# Reshaping a Minibinder's Interface with Lumazine Synthase

The surface covered by the binder was a largely helical patch of 6,7-dimethyl-8-ribityllumazine synthase from Actinomycetota, an enzyme of riboflavin biosynthesis. Aromatic and isoleucine side chains lay there among charged residues, most of them acidic.

Target sequence: MSSYSEAEAQAYSGSLKVAENDAYVLVASRYNDFITRELIDGVTNGLKFYGASEKNIELVRVPGAMEIPLAAKWLAATGRYCAIICLGSVIRGATTHYEVVVNACSEGVARVGLESGVPTIFGVLTTENIEQAIERSEMTLGNKGHEFAATAIEMVALKRSI

Starting minibinder, 69 residues: QDFTRREQRFLRVFARHAYSKDPERDAAQMAQYLTDKHIALIRRFQEENPDPKYTRLYQLLLKYRALNR

Predicted complex (target, then binder):
């Protein structure tokens, strides 16, 4: 039986390193854009921090979270992007459709990744209120966009190592 | 007199999105999640920090909040 240290030494893992011509596309909902716009900036800054060129970061806007999976599928099919990062903000309380929107979006995004083999990151905030959404997207503290960028980069690198 | 850290985060989002290219859409969507407390914070902030864009967004938020009632 291999020890944990031996297993870890043999593990495939992704580094946080961007290859020179790696192309990323952000699929961003226009709904609740006062939050989503902050996430776009956070992801863009995160990608650039790890070495992505701004010219290789593309943005596609869709009306709402329900439209994210289909747009991601179209973009995955082009073969142009090493990863797809889906961004949005769904806040409970304005409608009775919160769970419907969240489930349809998250399941659809997961399906795009599995069916296409392109790392497809679910960066849609699903929160109980606006304060939570701000906490997860405000640039001076806790912007999740950097984490989504790092996740995308790691998954691209992992795929290439296996 | 001083805004708390939580109030400052909220107000930074407001201030940044006062310069939105689509202030009507932003106001309409944002207004549905704001409480009276949020409105009071924005009122005080834009009074203490005069800027036509802050006043514009504040007025749009009041408009769309009233329409949601």
């Amino acid at each position: 039986m291999s020890s944990y240290s031996e297993a870890e030494a043999q593990a495939y893992s992704g580094s946080l390193k961007v290859a020179e011509n790696d192309a990323y596309v952000l699929v961003a909902s226009r709904y609740n854009d006062f939050i989503t716009r902050e996430l776009i900036d956070g992801v863009t800054n995160g990608l650039k921090f790890y070495g992505a060129s701004e010219k290789n970061i593309e943005l596609v806007r869709v009306p709402g979270a329900m439209e994210i999976p289909l747009a991601a599928k179209w973009l995955a099919a082009t073969g142009r992007y090493c990863a797809i990062i889906c961004l949005g903000s769904v806040i409970r309380g304005a409608t009775t459709h919160y769970e419907v929107v969240v489930n349809a979006c998250s399941e659809g995004v997961a399906r795009v990744g599995l069916e296409s083999g392109v790392p497809t990151i679910f960066g849609v905030l699903t929160t109980e209120n606006i304060e939570q959404a701000i906490e997860r997207s405000e640039m001076t503290l806790g912007n999740k966009g950097h984490e989504f960028a790092a996740t995308a980069i790691e998954m691209v690198a992992l795929k290439r190592s296996i | 007199q001083d805004f708390t850290r939580r109030e400052q985060r909220f107000l930074r989002v407001f201030a940044r999105h006062a310069y939105s290219k689509d202030p009507e859409r932003d106001a309409a969507q944002m207004a549905q999640y704001l409480t009276d407390k949020h409105i009071a914070l924005i009122r005080r902030f834009q009074e203490e920090n005069p800027d036509p864009k802050y006043t514009r967004l504040y007025q749009l938020l009041l408009k769309y909040r009233a329409l949601n009632r």

Binder helix 1 lay against target F34, I134 and several acidic residues. Helix 2 met target Y31, F34, I91 and I130, and helix 3 reached target E131. Each mutant was built from, and compared with, the best design so far, called the baseline. All structures and binding outcomes were computer predictions, not measurements.

## The acidic rim and the aromatic patch

The first mutant combined R16V and R25D. Binder R16 had formed salt bridges with target E38 and D41, while R25 sat near the like charge of target R30. This variant was predicted to lose affinity. V16 only grazed target E38, and D25 found no lasting partner. The lost salt bridges may have mattered, but their effect could not be separated from that of R25D.

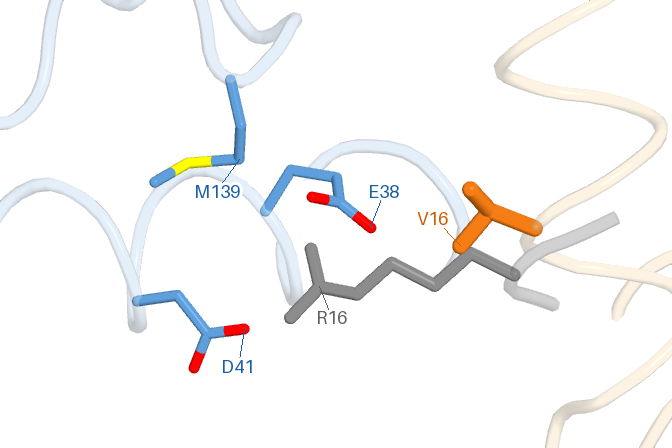
R16V beside target E38 and D41, with the old side chain gray, the new one orange and target residues blue. In every panel, a dashed line is a polar contact in that particular model; some don't hold up in repeat predictions, and the text doesn't count them.

Q29F and Y33F altered helix 2. Binder Q29 had rested on target Y31 and hydrogen-bonded to the backbone of target N32, while Y33 lay against target I91 and I130. With these changes, binding was likely to be far poorer. The model could not place the binder reliably, leaving no contacts to interpret, although both changes removed polar groups.

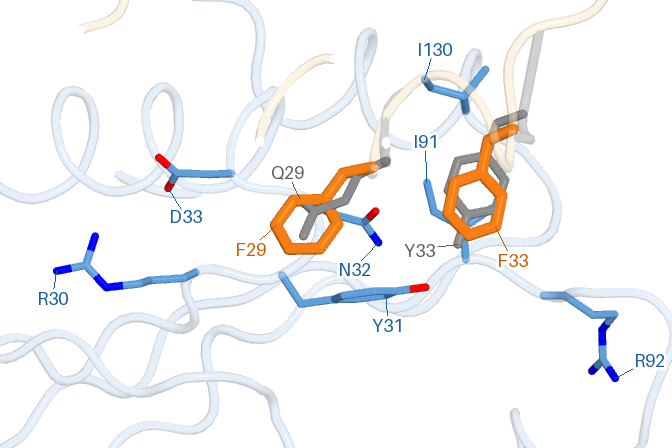
Y33F and Q29F with target Y31, N32, I91 and I130.

M30W and Y33K replaced the methionine resting on target F34 and the tyrosine covering target I91 and I130. This variant was predicted to be a much weaker binder than the baseline. No dependable bound structure emerged. Tryptophan might have crowded the interface, or lysine's charge might have suited the isoleucines poorly.

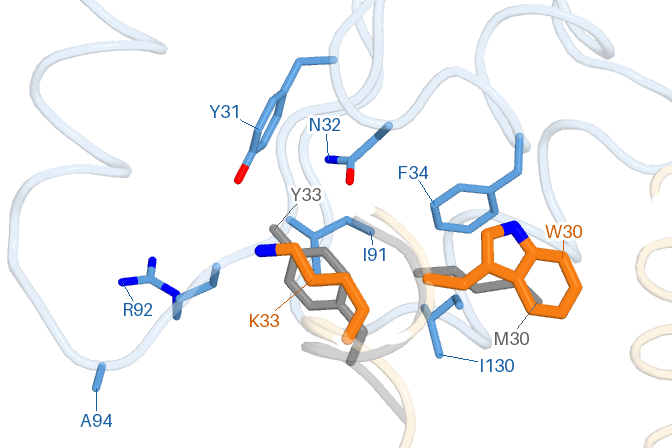
Y33K and M30W with target F34, I91 and I130.

Q29G removed the side chain that met target Y31 and N32, and L34I changed a loop residue that skimmed target I130. On assessment, the mutant was predicted to underperform the baseline. G29 only brushed target N32 and F34, I34 remained marginal, and binder R9 lost its packing against target E138. Glycine probably sacrificed both contact area and helix stability.

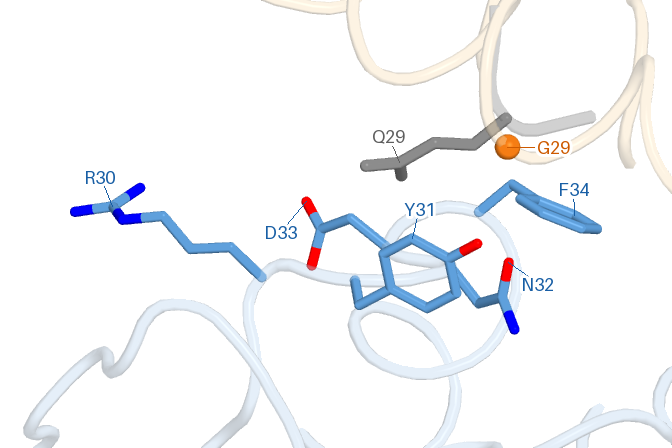
Q29G with target Y31, N32 and F34.

## The charged borders and nearby loops

R9E and R25F replaced two arginines, one lying against target E138 and the other near target R30. Given these changes, the model expected diminished binding. The binder's position was uncertain, so repulsion between E9 and target E138 remained only a plausible explanation.

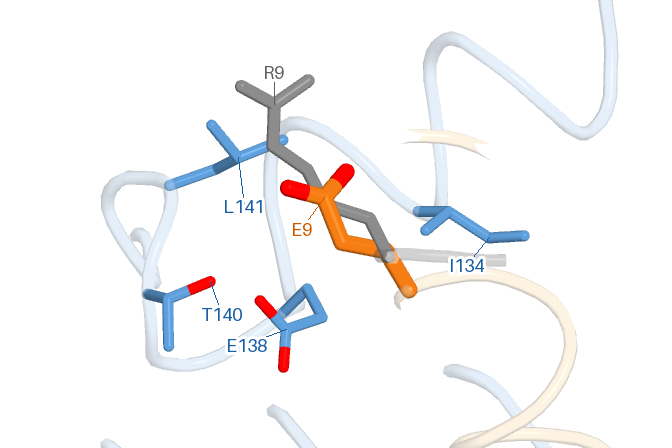
R9E with target I134, E138 and T140.

R9L, R16H and L34F changed residues that had, respectively, leaned on target E138, paired with target E38 and D41, and skimmed target I130. The variant lost predicted affinity. L9 still met target E138, F34 settled against target I130, and H16 hydrogen-bonded to target E38 in place of the salt bridges. With contacts both gained and lost, no single cause stood out.

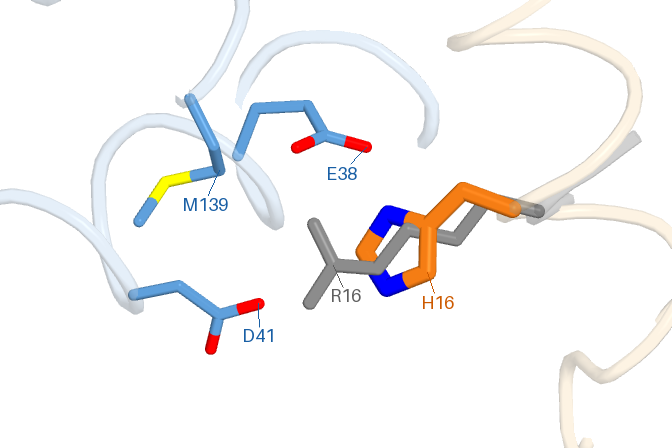
R16H with target E38, D41 and M139.

The next mutant carried D26E, Q29I and L34F. Binder D26 had formed a salt bridge with target R37 near the like-charged target D33, Q29 had met target Y31 and N32, and L34 had grazed target I130. With all three made, binding was likely to be much poorer. No reliable complex was available to explain this, though the branched isoleucine could not have reproduced glutamine's side-chain hydrogen bonding.

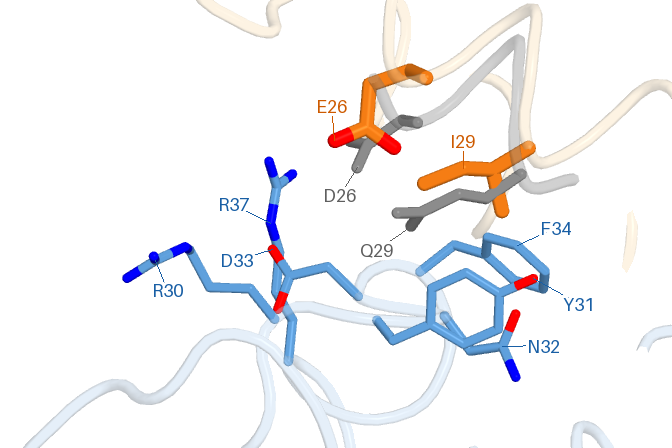
Q29I and D26E with target Y31, N32, D33 and R37.

S20Q lengthened a loop residue hydrogen-bonded to target R37, and Q29M replaced the glutamine at target Y31 and N32. In predicted binding, this variant was about the same as the baseline, which was retained. Q20 kept the hydrogen bond and added packing against target R37. M29 stayed on target Y31 without bonding to N32, and binder Q32 lost its bond to target Y31. Added packing may have offset these losses.

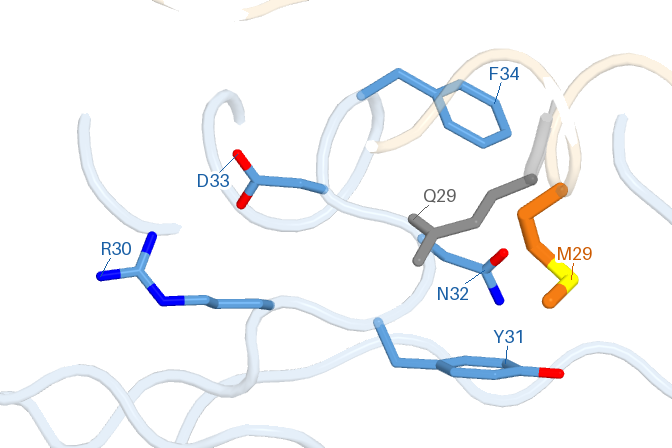
Q29M with target Y31, N32 and F34.

## Helix 1 and the surface around target I134

F10I replaced the ring lying on target I134, and R16L removed the charge paired with target E38 and D41. The modelled mutant performed like the baseline and was not carried forward. Both new side chains made only light contact. Binder R6 switched its salt bridge from target E135 to E131, R9 took up target E135, and R12 lost its bridge to target E138. The salt bridges of R16 therefore seemed dispensable in this combination.

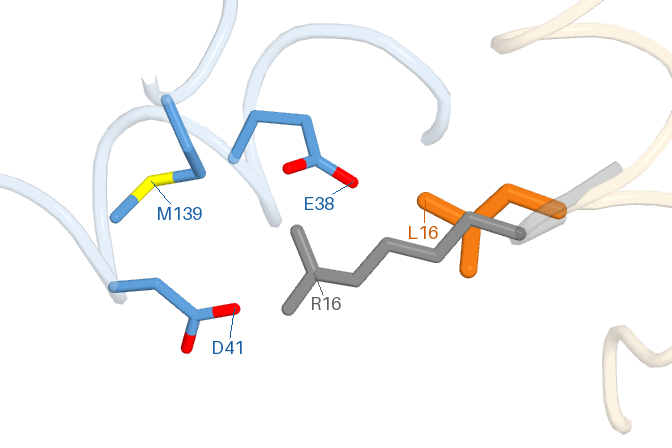
R16L with target E38, D41 and M139.

R6L, R9Y and Q29H were made together. Binder R6 had paired with target E135, R9 had leaned on target E138, and Q29 had met target Y31 and N32. The model expected reduced binding. H29 preserved the glutamine's contacts and Y9 lay against target E138 and L141, but L6 scarcely reached target E135. The missing salt bridge was a plausible cause, though it was not tested alone.

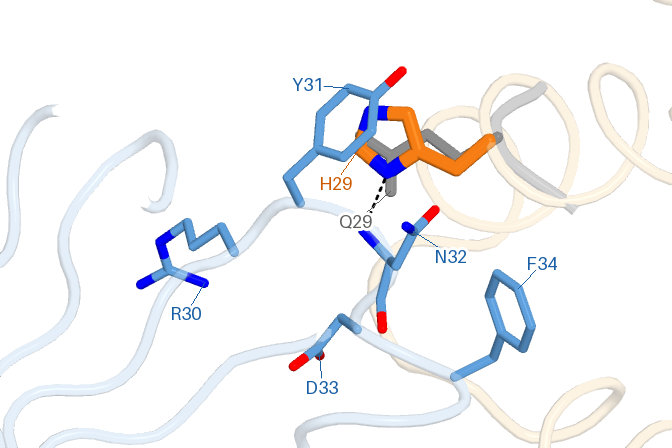
Q29H with target Y31, N32 and F34.

R6H, R9N and M30H replaced the partners of target E135, E138 and F34, respectively. This variant was predicted to lose a great deal of affinity. Its bound arrangement was unresolved. Less positive charge facing the glutamates, or a polar ring beside target F34, could have contributed.

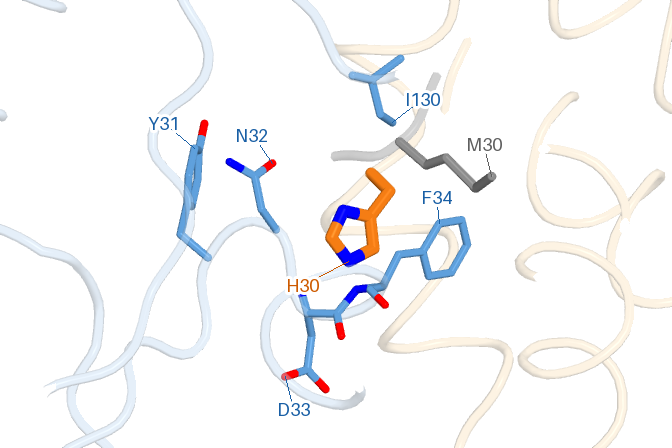
M30H with target Y31, F34 and I130.

R9L and F10M changed the neighbouring residues that rested on target E138 and I134. With this pair made, binding was likely to be better, and the mutant became the baseline. L9 lay against target E135 and E138, while M10 spanned target I130 and I134. Leucine probably suited the carbon stems of the glutamates, and flexible methionine may have fitted the isoleucines better than a rigid ring. Neither change could be credited alone.

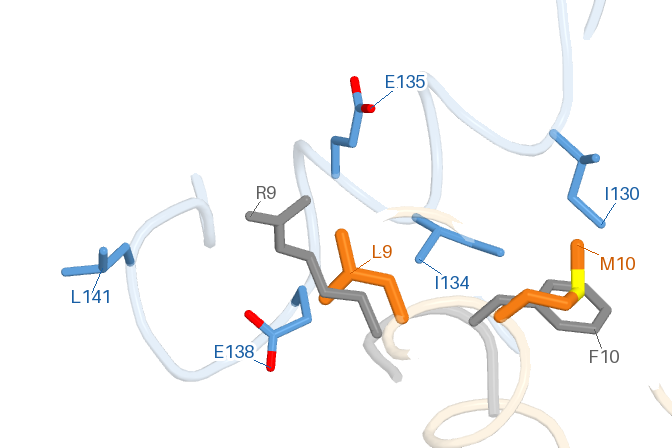
R9L and F10M with target I130, I134, E135 and E138.

## Helix 2 and the surface around target F34

On the baseline carrying L9 and M10, R16H and Y33H replaced the partner of target E38 and D41 and the ring on target I91 and I130. This variant was predicted to be a weaker binder. H16 hardly reached target E38, whereas H33 kept both isoleucine contacts. The smaller, more polar ring may have covered them less well, although R16H could also have contributed.

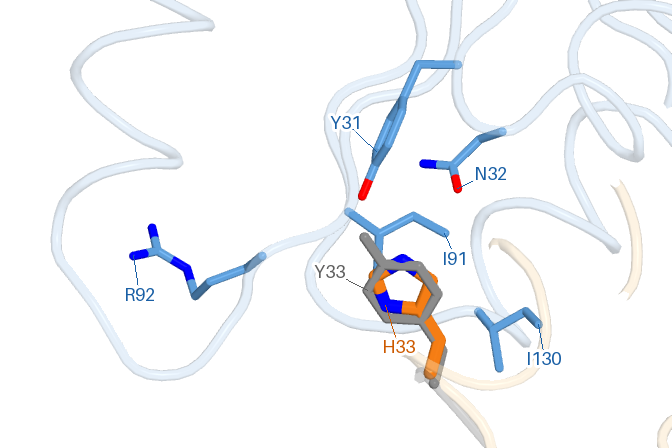
Y33H with target I91 and I130.

D26L removed the salt bridge to target R37, and Q32Y replaced a residue hydrogen-bonded to target Y31. In the computed comparison, the mutant underperformed the baseline. L26 lay against target F34, Y32 bonded to the backbone of target A94, and binder H17 lost a hydrogen bond it had made to target R37 in this baseline. Depriving that arginine of polar partners may have outweighed the new contacts.

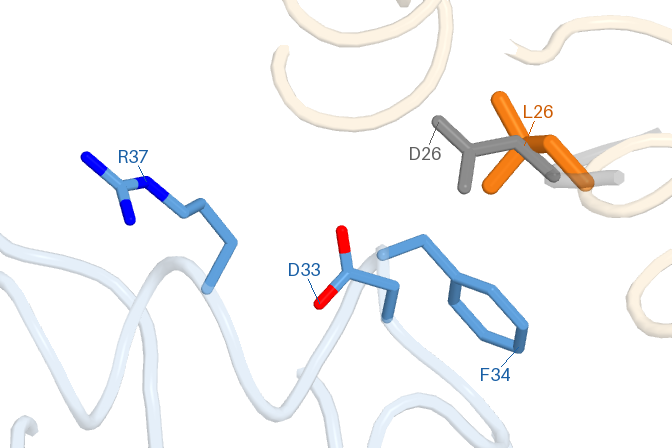
D26L with target D33, F34 and R37.

Q29Y enlarged the residue at target Y31 and N32, while Y33V shortened the one at target I91 and I130. Given these changes, the model expected greatly diminished binding. It offered no trustworthy placement, so crowding by tyrosine and insufficient reach by valine remained conjectures.

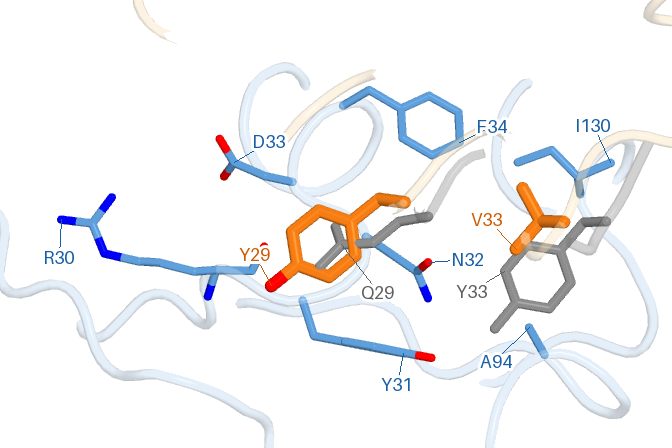
Y33V and Q29Y with target Y31, N32 and I130.

K21E reversed the charge of a loop residue with no lasting target contact, and Q29H replaced the glutamine at target Y31 and N32. The variant gained predicted affinity, and both changes joined the baseline. H29 kept the packing and backbone hydrogen bond, and E21 remained unengaged, so the contacts did not explain the gain. Histidine may have fitted target Y31 better, or E21 may have acted through longer-range electrostatics.

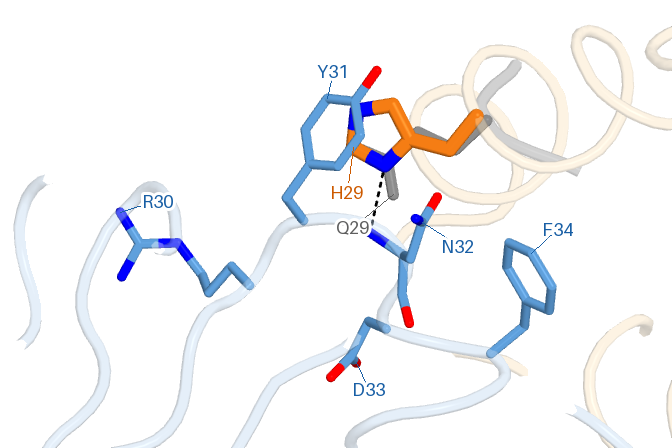
Q29H beside target R30, Y31, N32 and F34.

M10L, H17A and L41A involved all three binder helices. M10 had spanned target I130 and I134. H17 had lain against target F34 and R37, hydrogen-bonding to target E38 and the F34 backbone, while L41 had no regular target partner. This mutant was predicted to outperform the baseline by a wide margin and replaced it. L10 kept target I134, A17 only grazed target R37, and A41 remained unengaged. Binder D26 was no longer close to the like charge of target D33. The smaller side chains may have let the helices settle more comfortably, but the contacts explained little and no change was isolated.

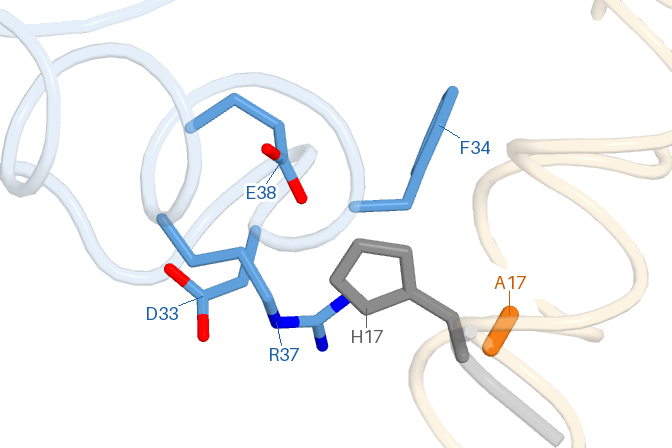
H17A with target D33, F34, R37 and E38.

R25E reversed the charge near target R30, and M30F replaced the methionine on target F34. This variant was expected to bind more weakly than the baseline. E25 only brushed target R30, without forming a salt bridge. F30 reached target F34 and I130, but binder D26 again approached target D33, and binder H38 lost packing against target E131. The rigid ring may have shifted the binder unfavorably.

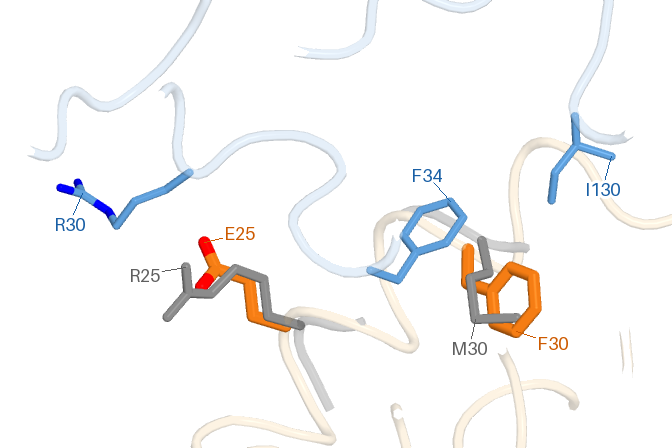
M30F and R25E with target R30, F34 and I130.

## The interface as a whole

The best design carried R9L, F10L, H17A, K21E, Q29H and L41A. It was predicted to bind far better than the starting design, and its interface was modelled with confidence.

Final sequence: QDFTRREQLLLRVFARAAYSEDPERDAAHMAQYLTDKHIAAIRRFQEENPDPKYTRLYQLLLKYRALNR

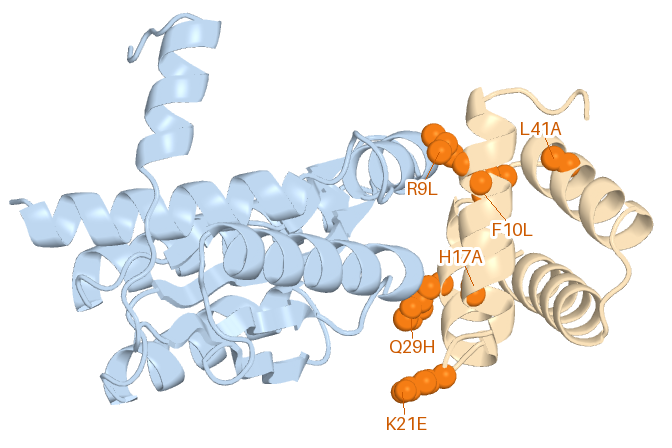
The whole final complex, with the target pale blue, the binder pale orange and side chains that differ from the start as orange spheres.

The predictions favored a hydrophobic centre of moderately sized side chains: binder L9 on target E138, L10 on target I134, V13 across target F34 and I134, and M30 on target F34. They also favored tyrosine at binder position 33, covering target I91 and I130. Position 29 suited histidine, which lay against target Y31 and F34 while bonding to the N32 backbone, and alanine at 17 was favored alongside L10 and A41.

Around this centre, the preferred design paired binder R6 with target E131 and E135, R16 with target E38, and D26 with target R37. Binder Q32 and H38 hydrogen-bonded to target Y31 and E131, respectively.

The predictions argued against replacing binder R6, D26, M30 or Y33, and against glycine, isoleucine, phenylalanine or tyrosine at 29. Every mutant that replaced binder R25 also fared worse, despite that residue's apparent repulsion from target R30. Because changes always came in groups, these preferences applied more firmly to the combinations than to any single residue.